Researcher: What surface does the binder cover on this target, a NifU N-terminal domain-containing protein of the NIF FeS cluster assembly system from Cytophagia?

The target sequence: MNERLKSLYQTVILQKSREDKYVGKLNDFSLEFRAYNPMCGDQFDLQILIEDNSFKCLKYSGSGCSISRASAAVLCEHLQGVELDTVRQKVELFLELVDADSDKQPEELTDDENLLAFAAAREFPERKTCADLSWKELLNQLDTLNQS

The starting 68-residue minibinder: SRRRLIKELKERASELFEEFMALDAYSWEIARENGLPIPEVRRAFRPIEEAFEDEILALNDRAERLEQ

Predicted starting complex, target first:
């Protein structure tokens, strides 16, 4: 793991895993889904309110390792206020960021340090399933919405 | 000195981070090698992993405050 990614892990990921700003449940939501990782038992429920063709409010609840908690928090933060048409692009970018098979360096994909920290998952194969958990399930949900 | 203390805090955090990564890898290896339920093994290691994470955060916070 390069020194920049190691530093971002120690600061960004651990800090976001302790943050409670997006922890909880929404009183009103348009989309609710569960992200479950059978390899480690991490489990999160996400609730998203969609208004004006945009993600207006996002919350998550559940339990898991620091990477999966931080990833859910960053998902809620990064997609706040984003139009539905743009959400898929952002989710796909994040999934490429944590993919060790990508031919792009993490810094080619984003300059946002809150996202870059998760590229550490490229060197932690077991942690990739933690890092992408909420985002991968959101992508599945977006595919379902497009089919209806 | 202030500069020396900042360096020592960051070095200590980095040392604990390396130990944390080794512990994490060990917990997965034990579960895999012994055919144990991974969620139960991970749950058993969580308290000590969280203790490492808390100390790493505390050391980096102290270093950051001294840099300000």
């Amino acid at each position: 793991m390069n020194e920049r990614l190691k530093s971002l892990y120690q600061t960004v990921i651990l800090q976001k895993s302790r943050e409670d700003k997006y922890v909880g449940k929404l009183n009103d939501f348009s989309l609710e889904f569960r992200a479950y990782n059978p390899m480690c038992g991490d489990q999160f429920d996400l609730q998203i309110l969609i208004e004006d063709n945009s993600f207006k409010c996002l919350k998550y609840s559940g339990s898991g390792c620091s990477i999966s908690r931080a990833s859910a928090a960053v998902l809620c933060e990064h997609l706040q206020g984003v139009e539905l048409d743009t959400v898929r692009q952002k989710v796909e970018l994040f999934l490429e960021l944590v993919d060790a098979d990508s031919d792009k360096q993490p810094e080619e994909l984003t300059d946002d340090e809150n996202l870059l920290a998760f590229a550490a998952a490229r060197e932690f194969p077991e942690r990739k399933t933690c890092a992408d958990l909420s985002w991968k399930e959101l992508l599945n949900q977006l595919d379902t919405l497009n089919q209806s | 000195s202030r500069r020396r203390l900042i360096k020592e805090l960051k070095e200590r955090a980095s040392e604990l981070f390396e130990e944390f990564m080794a512990l994490d890898a060990y917990s997965w290896e034990i579960a895999r090698e012994n055919g144990l339920p991974i969620p139960e093994v991970r749950r058993a290691f969580r308290p000590i992993e969280e203790a490492f994470e808390d100390e790493i955060l505390a050391l980096n916070d102290r270093a950051e405050r001294l840099e300000q």

Modeller: It covers a target helix bearing Lys6, Tyr9, Gln10, Leu14 and Arg18, a loop with Met39 and Cys40, and patches around Ser66 and Arg127. Two binder helices make the contacts. All structures here are computer models, and the binding outcomes are predicted from them rather than measured. Each variant makes replacements in the parent, the best binder so far.

Researcher: What does proline 39 to tyrosine do?

Modeller: The proline rests against target Cys40. The variant is predicted to bind about as well, so the parent stays. Tyrosine meets the same cysteine without finding another partner, while binder Arg46 loses contact with target Gly64.

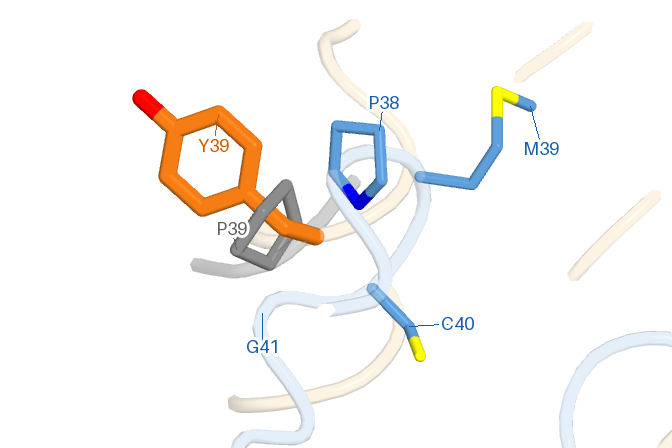
Proline 39 to tyrosine near target Met39 and Cys40, with the old side chain gray, the new one orange and target residues blue. The close-ups each come from a single predicted structure, whose polar contacts are dashed; only those that persist from model to model count as bonds in the text.

Researcher: And tryptophan 28 to phenylalanine with asparagine 34 to histidine?

Modeller: The tryptophan lies against target Glu126, and the asparagine has no regular target partner. Predicted binding is essentially unchanged. Histidine adds no contact, and phenylalanine still reaches Glu126, so a smaller ring seems sufficient.

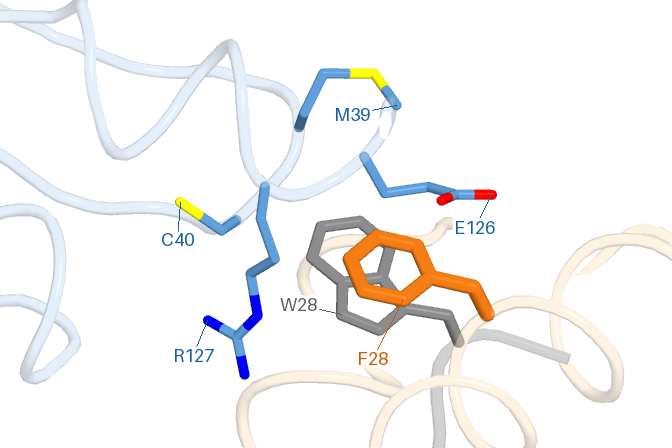
Tryptophan 28 to phenylalanine near target Met39, Glu126 and Arg127.

Researcher: What about alanine 13 to histidine, phenylalanine 17 to tyrosine, methionine 21 to phenylalanine and arginine 42 to tyrosine?

Modeller: The alanine grazes target Gln10, and the phenylalanine nestles against target Lys6, Tyr9 and Gln10. The methionine touches target Phe124, and the arginine sits near target Arg127. This variant is predicted to bind far more weakly. It cannot be placed reliably; three larger side chains may crowd the first helix's binding face.

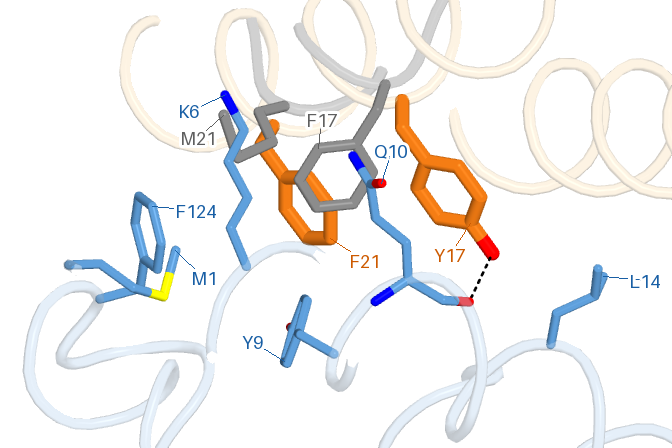
Phenylalanine 17 to tyrosine and methionine 21 to phenylalanine near target Tyr9 and Phe124.

Researcher: Phenylalanine 20 to tyrosine with isoleucine 56 to valine?

Modeller: The phenylalanine touches target Tyr9, and the isoleucine target Gln10 and Leu14. The pair is expected to neither help nor hurt. Both conservative replacements keep those contacts, and tyrosine adds a hydrogen bond to Tyr9 without evident net benefit.

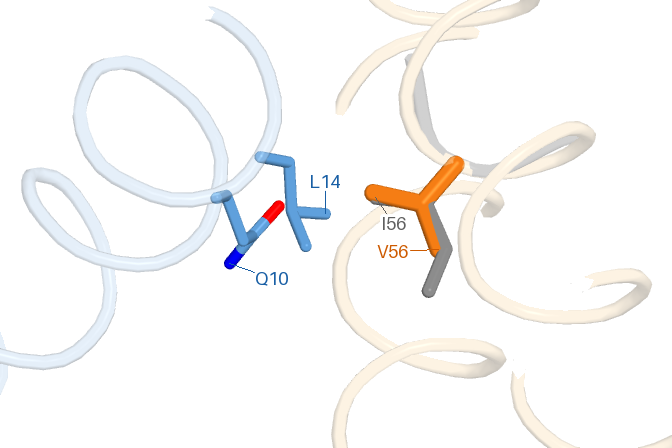
Isoleucine 56 to valine beside target Gln10 and Leu14.

Researcher: How do arginine 42 to alanine and glutamate 53 to aspartate fare?

Modeller: The arginine faces the like charge of target Arg127. The glutamate has three target partners: it touches Leu14, forms a salt bridge with Arg18 and hydrogen-bonds to Ser66. The variant is predicted to bind worse. The shorter aspartate loses only the salt bridge, a plausible cause. However, alanine now touches target Cys40, binder Phe20 shifts from target Tyr9 to Arg127, and binder Glu49 gains target Cys65 and Ser66, so the cause is uncertain.

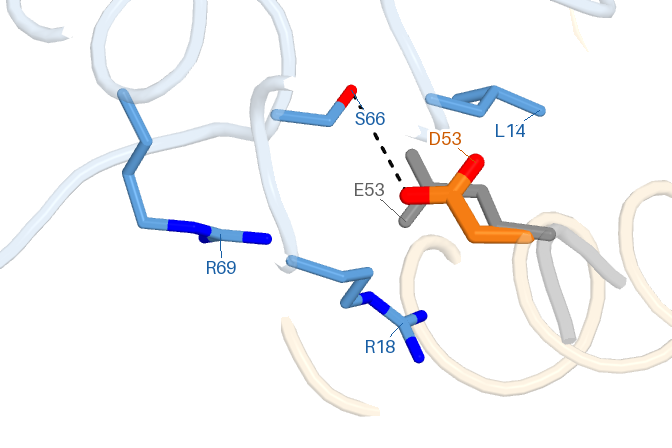
Glutamate 53 to aspartate near target Leu14, Arg18 and Ser66.

Researcher: Take glutamate 18 to alanine, glutamate 50 to serine, glutamate 53 to glutamine and aspartate 61 to glutamate.

Modeller: Binder Glu18 and Glu53 pair with target Lys6 and Arg18, respectively. Binder Glu50 skims target Arg18 and Arg69, and the aspartate skims target Gln15. These replacements are expected to hurt badly. No dependable arrangement emerges, perhaps because three negative charges disappear opposite a positive surface.

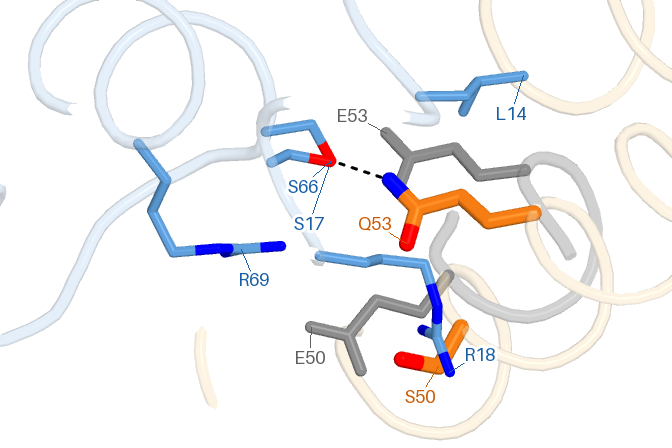
Glutamate 53 to glutamine and glutamate 50 to serine near target Arg18 and Arg69.

Researcher: Phenylalanine 17 to histidine with arginine 46 to leucine?

Modeller: The phenylalanine lies against target Lys6, Tyr9 and Gln10; the arginine pairs with target Asp42 and touches Gly64. Predicted binding is far worse. The binder's position is uncertain. Histidine may be too polar for that packing, though neither replacement is isolated.

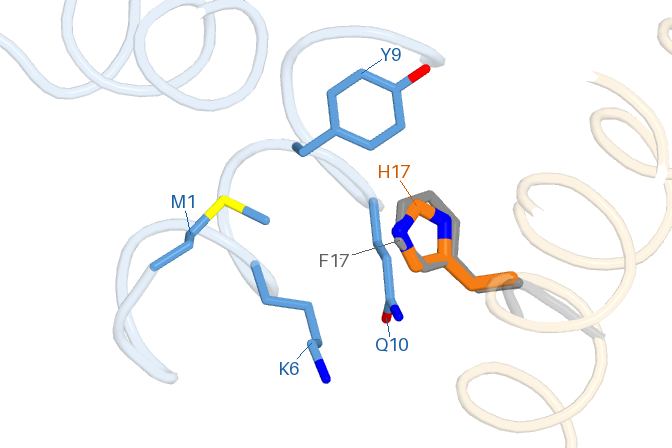
Phenylalanine 17 to histidine near target Lys6, Tyr9 and Gln10.

Researcher: What of aspartate 24 to arginine and glutamate 53 to serine?

Modeller: These acids form salt bridges with target Arg127 and Arg18, respectively. The variant is predicted to bind much more weakly. There is no trustworthy complex to inspect, but both bridges presumably go, and the new arginine could repel Arg127.

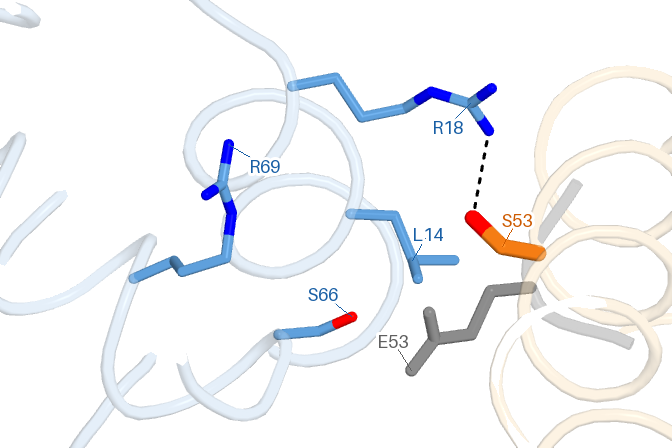
Glutamate 53 to serine near target Arg18 and Ser66.

Researcher: And isoleucine 38 to valine with glutamate 53 to aspartate?

Modeller: The isoleucine touches target Met39, and the glutamate target Leu14, Arg18 and Ser66. The pair is expected to hurt greatly, and the binder's placement is unresolved. Aspartate may again fall short of Arg18, but the earlier aspartate variant suffers less, so the accompanying replacements seem to matter.

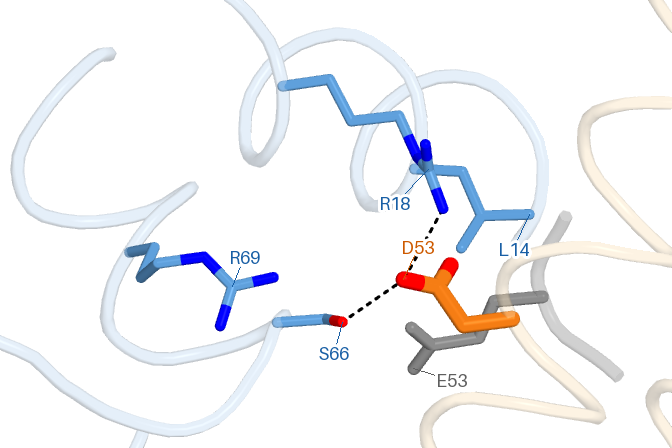
Glutamate 53 to aspartate beside target Arg18, Ser66 and Arg69.

Researcher: Consider alanine 13 to tyrosine, phenylalanine 17 to glutamate, phenylalanine 20 to methionine and leucine 57 to aspartate.

Modeller: The first three sit along target Lys6, Tyr9 and Gln10, while the leucine covers target Leu14, Gln15 and Arg18. This variant is predicted to bind far worse. Its contacts are unclear, but putting charges at two hydrophobic packing positions is probably costly.

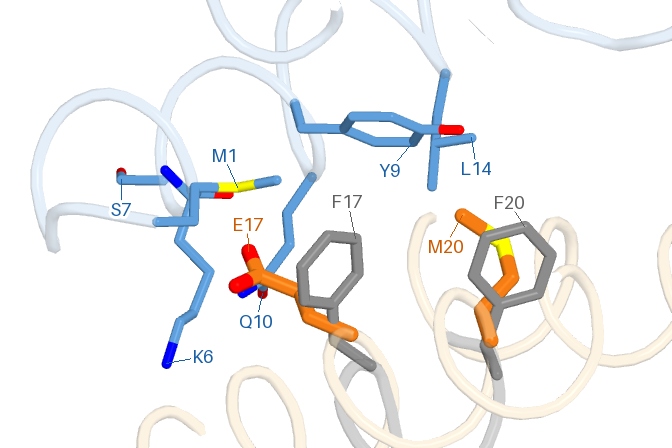
Phenylalanine 17 to glutamate and phenylalanine 20 to methionine, overlaid on the parent's pose near target Tyr9 and Gln10.

Researcher: What about serine 14 to asparagine, alanine 25 to glutamine, tryptophan 28 to phenylalanine and proline 39 to alanine?

Modeller: The serine just brushes target Gln10, and binder Ala25 has no regular partner. The tryptophan and proline touch target Glu126 and Cys40, respectively. The variant is predicted to bind more tightly and becomes the parent. Asparagine hydrogen-bonds to Gln10, phenylalanine adds target Met39, the new alanine keeps Cys40, and glutamine stays free. The added contacts may explain the gain, but no single replacement can be credited.

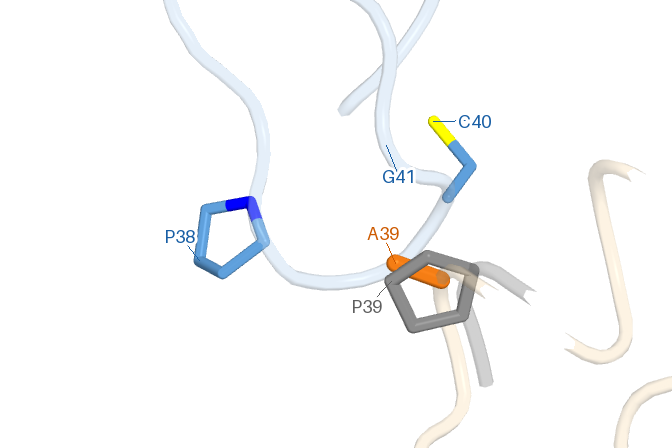
Proline 39 to alanine near target Pro38, Cys40 and Gly41.

Researcher: From that parent, alanine 13 to glycine, asparagine 14 to serine, phenylalanine 17 to methionine and glutamate 53 to glutamine?

Modeller: The alanine grazes target Gln10, where the asparagine bonds. The phenylalanine touches target Met1, Lys6, Tyr9 and Gln10, and the glutamate still bridges to target Arg18. Much weaker binding is predicted, with no reliable placement. Losing the ring, the charge and a hydrogen bond could all contribute, as could glycine loosening the helix.

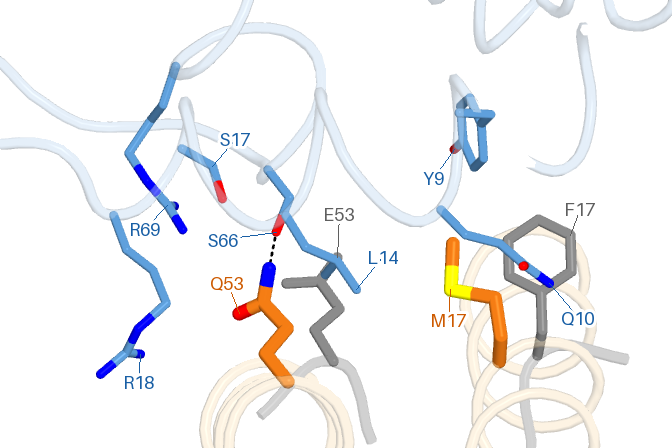
Phenylalanine 17 to methionine and glutamate 53 to glutamine near target Tyr9 and Arg18.

Researcher: Arginine 46 to methionine alone?

Modeller: The arginine forms a salt bridge with target Asp42 and touches Gly64. The replacement is expected to help and is carried forward. Methionine makes no lasting target contact, so the contacts do not explain the gain.

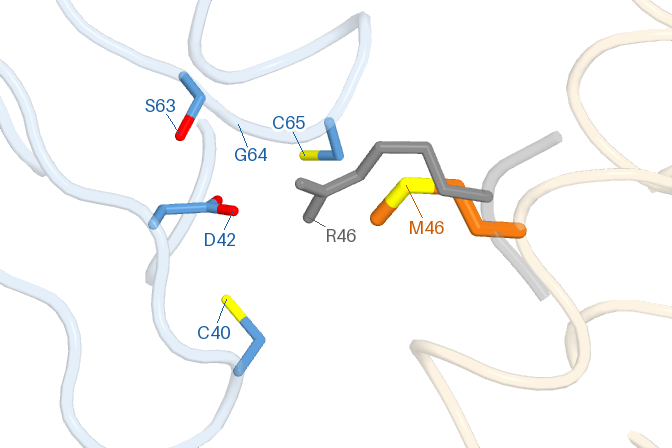
Arginine 46 to methionine near target Asp42 and Gly64.

Researcher: Glutamate 18 to aspartate with arginine 42 to glutamine?

Modeller: The glutamate pairs with target Lys6, while the arginine sits close to target Arg127. This variant is predicted to bind better and becomes the parent. Aspartate keeps the salt bridge, and glutamine hydrogen-bonds to Arg127. Trading repulsion for a hydrogen bond is a likely reason, although the two replacements are not separated.

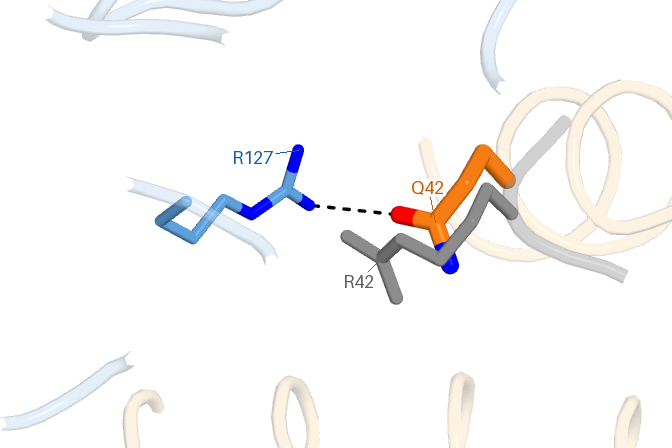
Arginine 42 to glutamine beside target Arg127.

Researcher: How about phenylalanine 20 to histidine and tyrosine 26 to glycine?

Modeller: The phenylalanine touches target Tyr9; binder Tyr26 has no regular partner. Predicted binding stays about level, and the parent is kept. Neither new residue holds a target contact, suggesting that this contact with Tyr9 is dispensable.

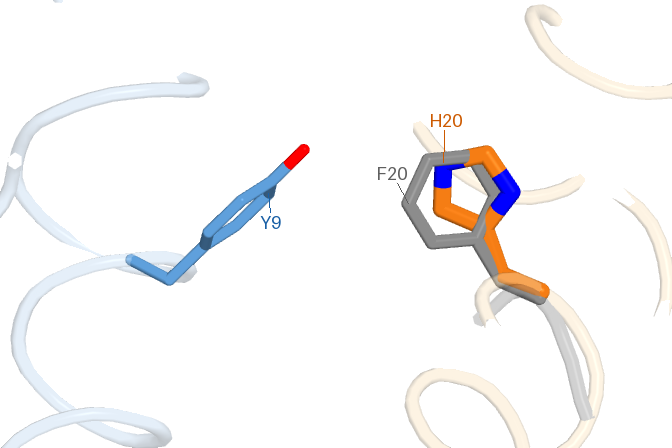
Phenylalanine 20 to histidine beside target Tyr9.

Researcher: Arginine 3 to glutamate and arginine 4 to glutamate?

Modeller: Neither arginine engages the target. The variant is predicted to bind much like the parent. The glutamates also find no partner, so these charges are probably too distant to matter.

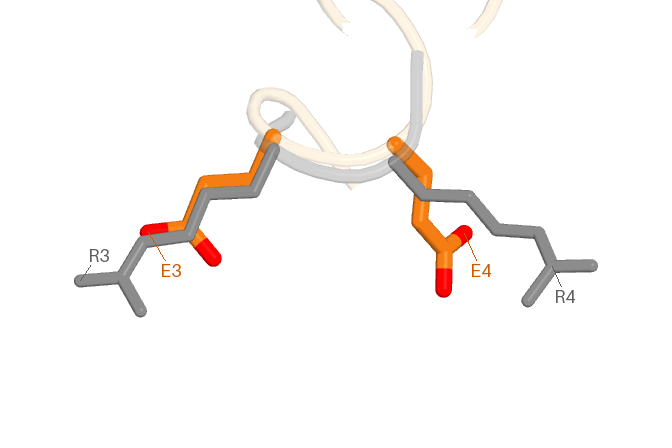
Arginine 3 to glutamate and arginine 4 to glutamate, with no target residue close enough to draw.

Researcher: What about phenylalanine 17 to leucine, glutamine 25 to methionine, isoleucine 38 to alanine and glutamate 53 to tyrosine?

Modeller: The phenylalanine sits among target Met1, Lys6, Tyr9 and Gln10, and the glutamate engages target Leu14, Arg18 and Ser66. The glutamine and isoleucine only brush target Phe124 and Met39, respectively. The variant is predicted to bind far more weakly. No convincing complex emerges; leucine may cover less surface than the ring, and tyrosine cannot supply the salt bridge.

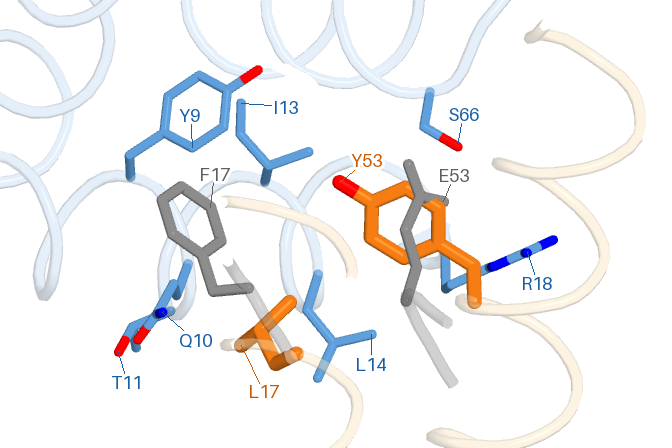
Glutamate 53 to tyrosine and phenylalanine 17 to leucine near target Tyr9, Leu14 and Arg18.

Researcher: Leucine 16 to valine?

Modeller: This first-helix leucine has no consistent target contact. No real change in binding is expected, and the parent stays. Valine likewise sits outside the interface, which may explain the tolerance.

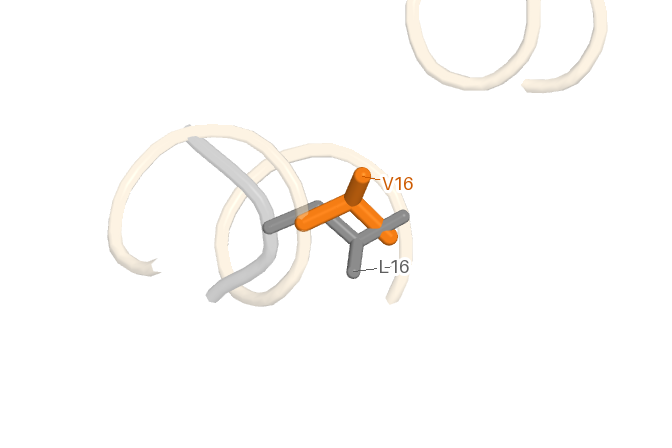
Leucine 16 to valine, with no target residue near enough to show.

Researcher: And leucine 16 to valine with isoleucine 48 to glycine?

Modeller: Neither original residue has a regular target partner. The pair is expected to hurt greatly. The new residues also stay clear of the target, but binder Phe20 loses target Tyr9, and binder Ala39 loses target Cys40 and a backbone hydrogen bond to target Met39. Binder Ile38 meets Cys40 instead. Since valine alone is tolerated, glycine is the likely cause, perhaps by destabilizing the second helix or the packing between helices.

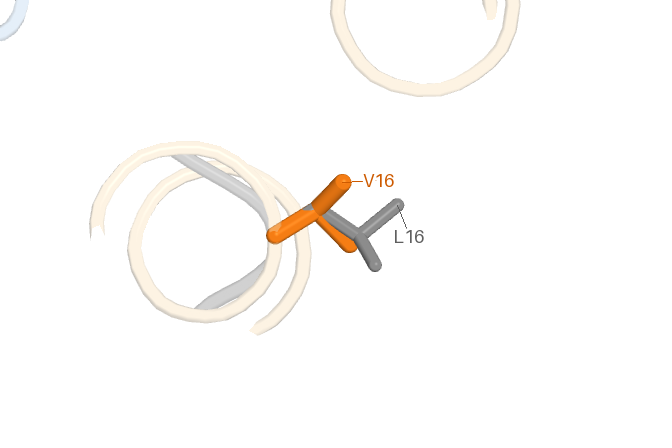
Leucine 16 to valine in the paired variant, with no target residue within drawing range.

Researcher: Which design is best overall?

Modeller: It carries Asn14, Asp18, Gln25, Phe28, Ala39, Gln42 and Met46. It is predicted to bind far better than the starting binder, and its interface is modelled with confidence.

Its sequence: SRRRLIKELKERANELFDEFMALDQYSFEIARENGLPIAEVQRAFMPIEEAFEDEILALNDRAERLEQ

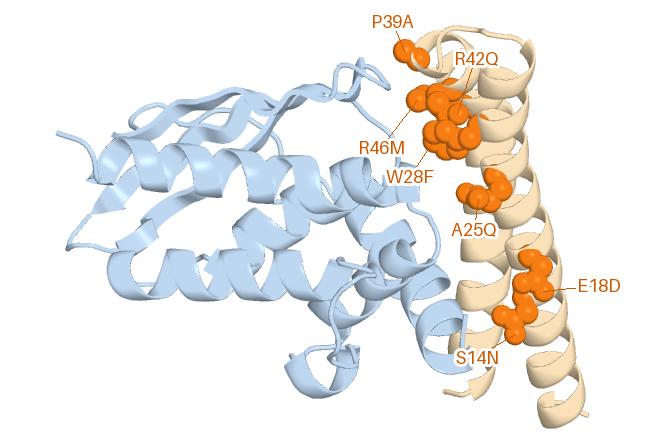
The final complex, with the target pale blue, the binder pale orange and side chains that differ from the start as orange spheres.

Researcher: What does this target want from a binder?

Modeller: The predictions favor binder Phe17 against target Tyr9 and its neighbors, and binder Glu53 reaching target Arg18 and Ser66. Every variant changing either is predicted to bind worse, though always with other replacements present. Hydrophobic side chains at binder positions 56 and 57 cover target Leu14, while binder Asn14 and Asn60 hydrogen-bond to target Gln10.

They also favor acids facing the target's positive charges: binder Asp18 at Lys6, binder Asp54 at Arg18, and binder Asp24 and Glu49 at Arg127. Elsewhere, the favored binder has a ring at position 28, alanine at 39, neutral glutamine at 42 and methionine rather than arginine at 46. The predictions argue against positive charge beside target Arg127, charges at binder positions 17 and 57, and glycine at binder position 48, even though that position has no regular target contact.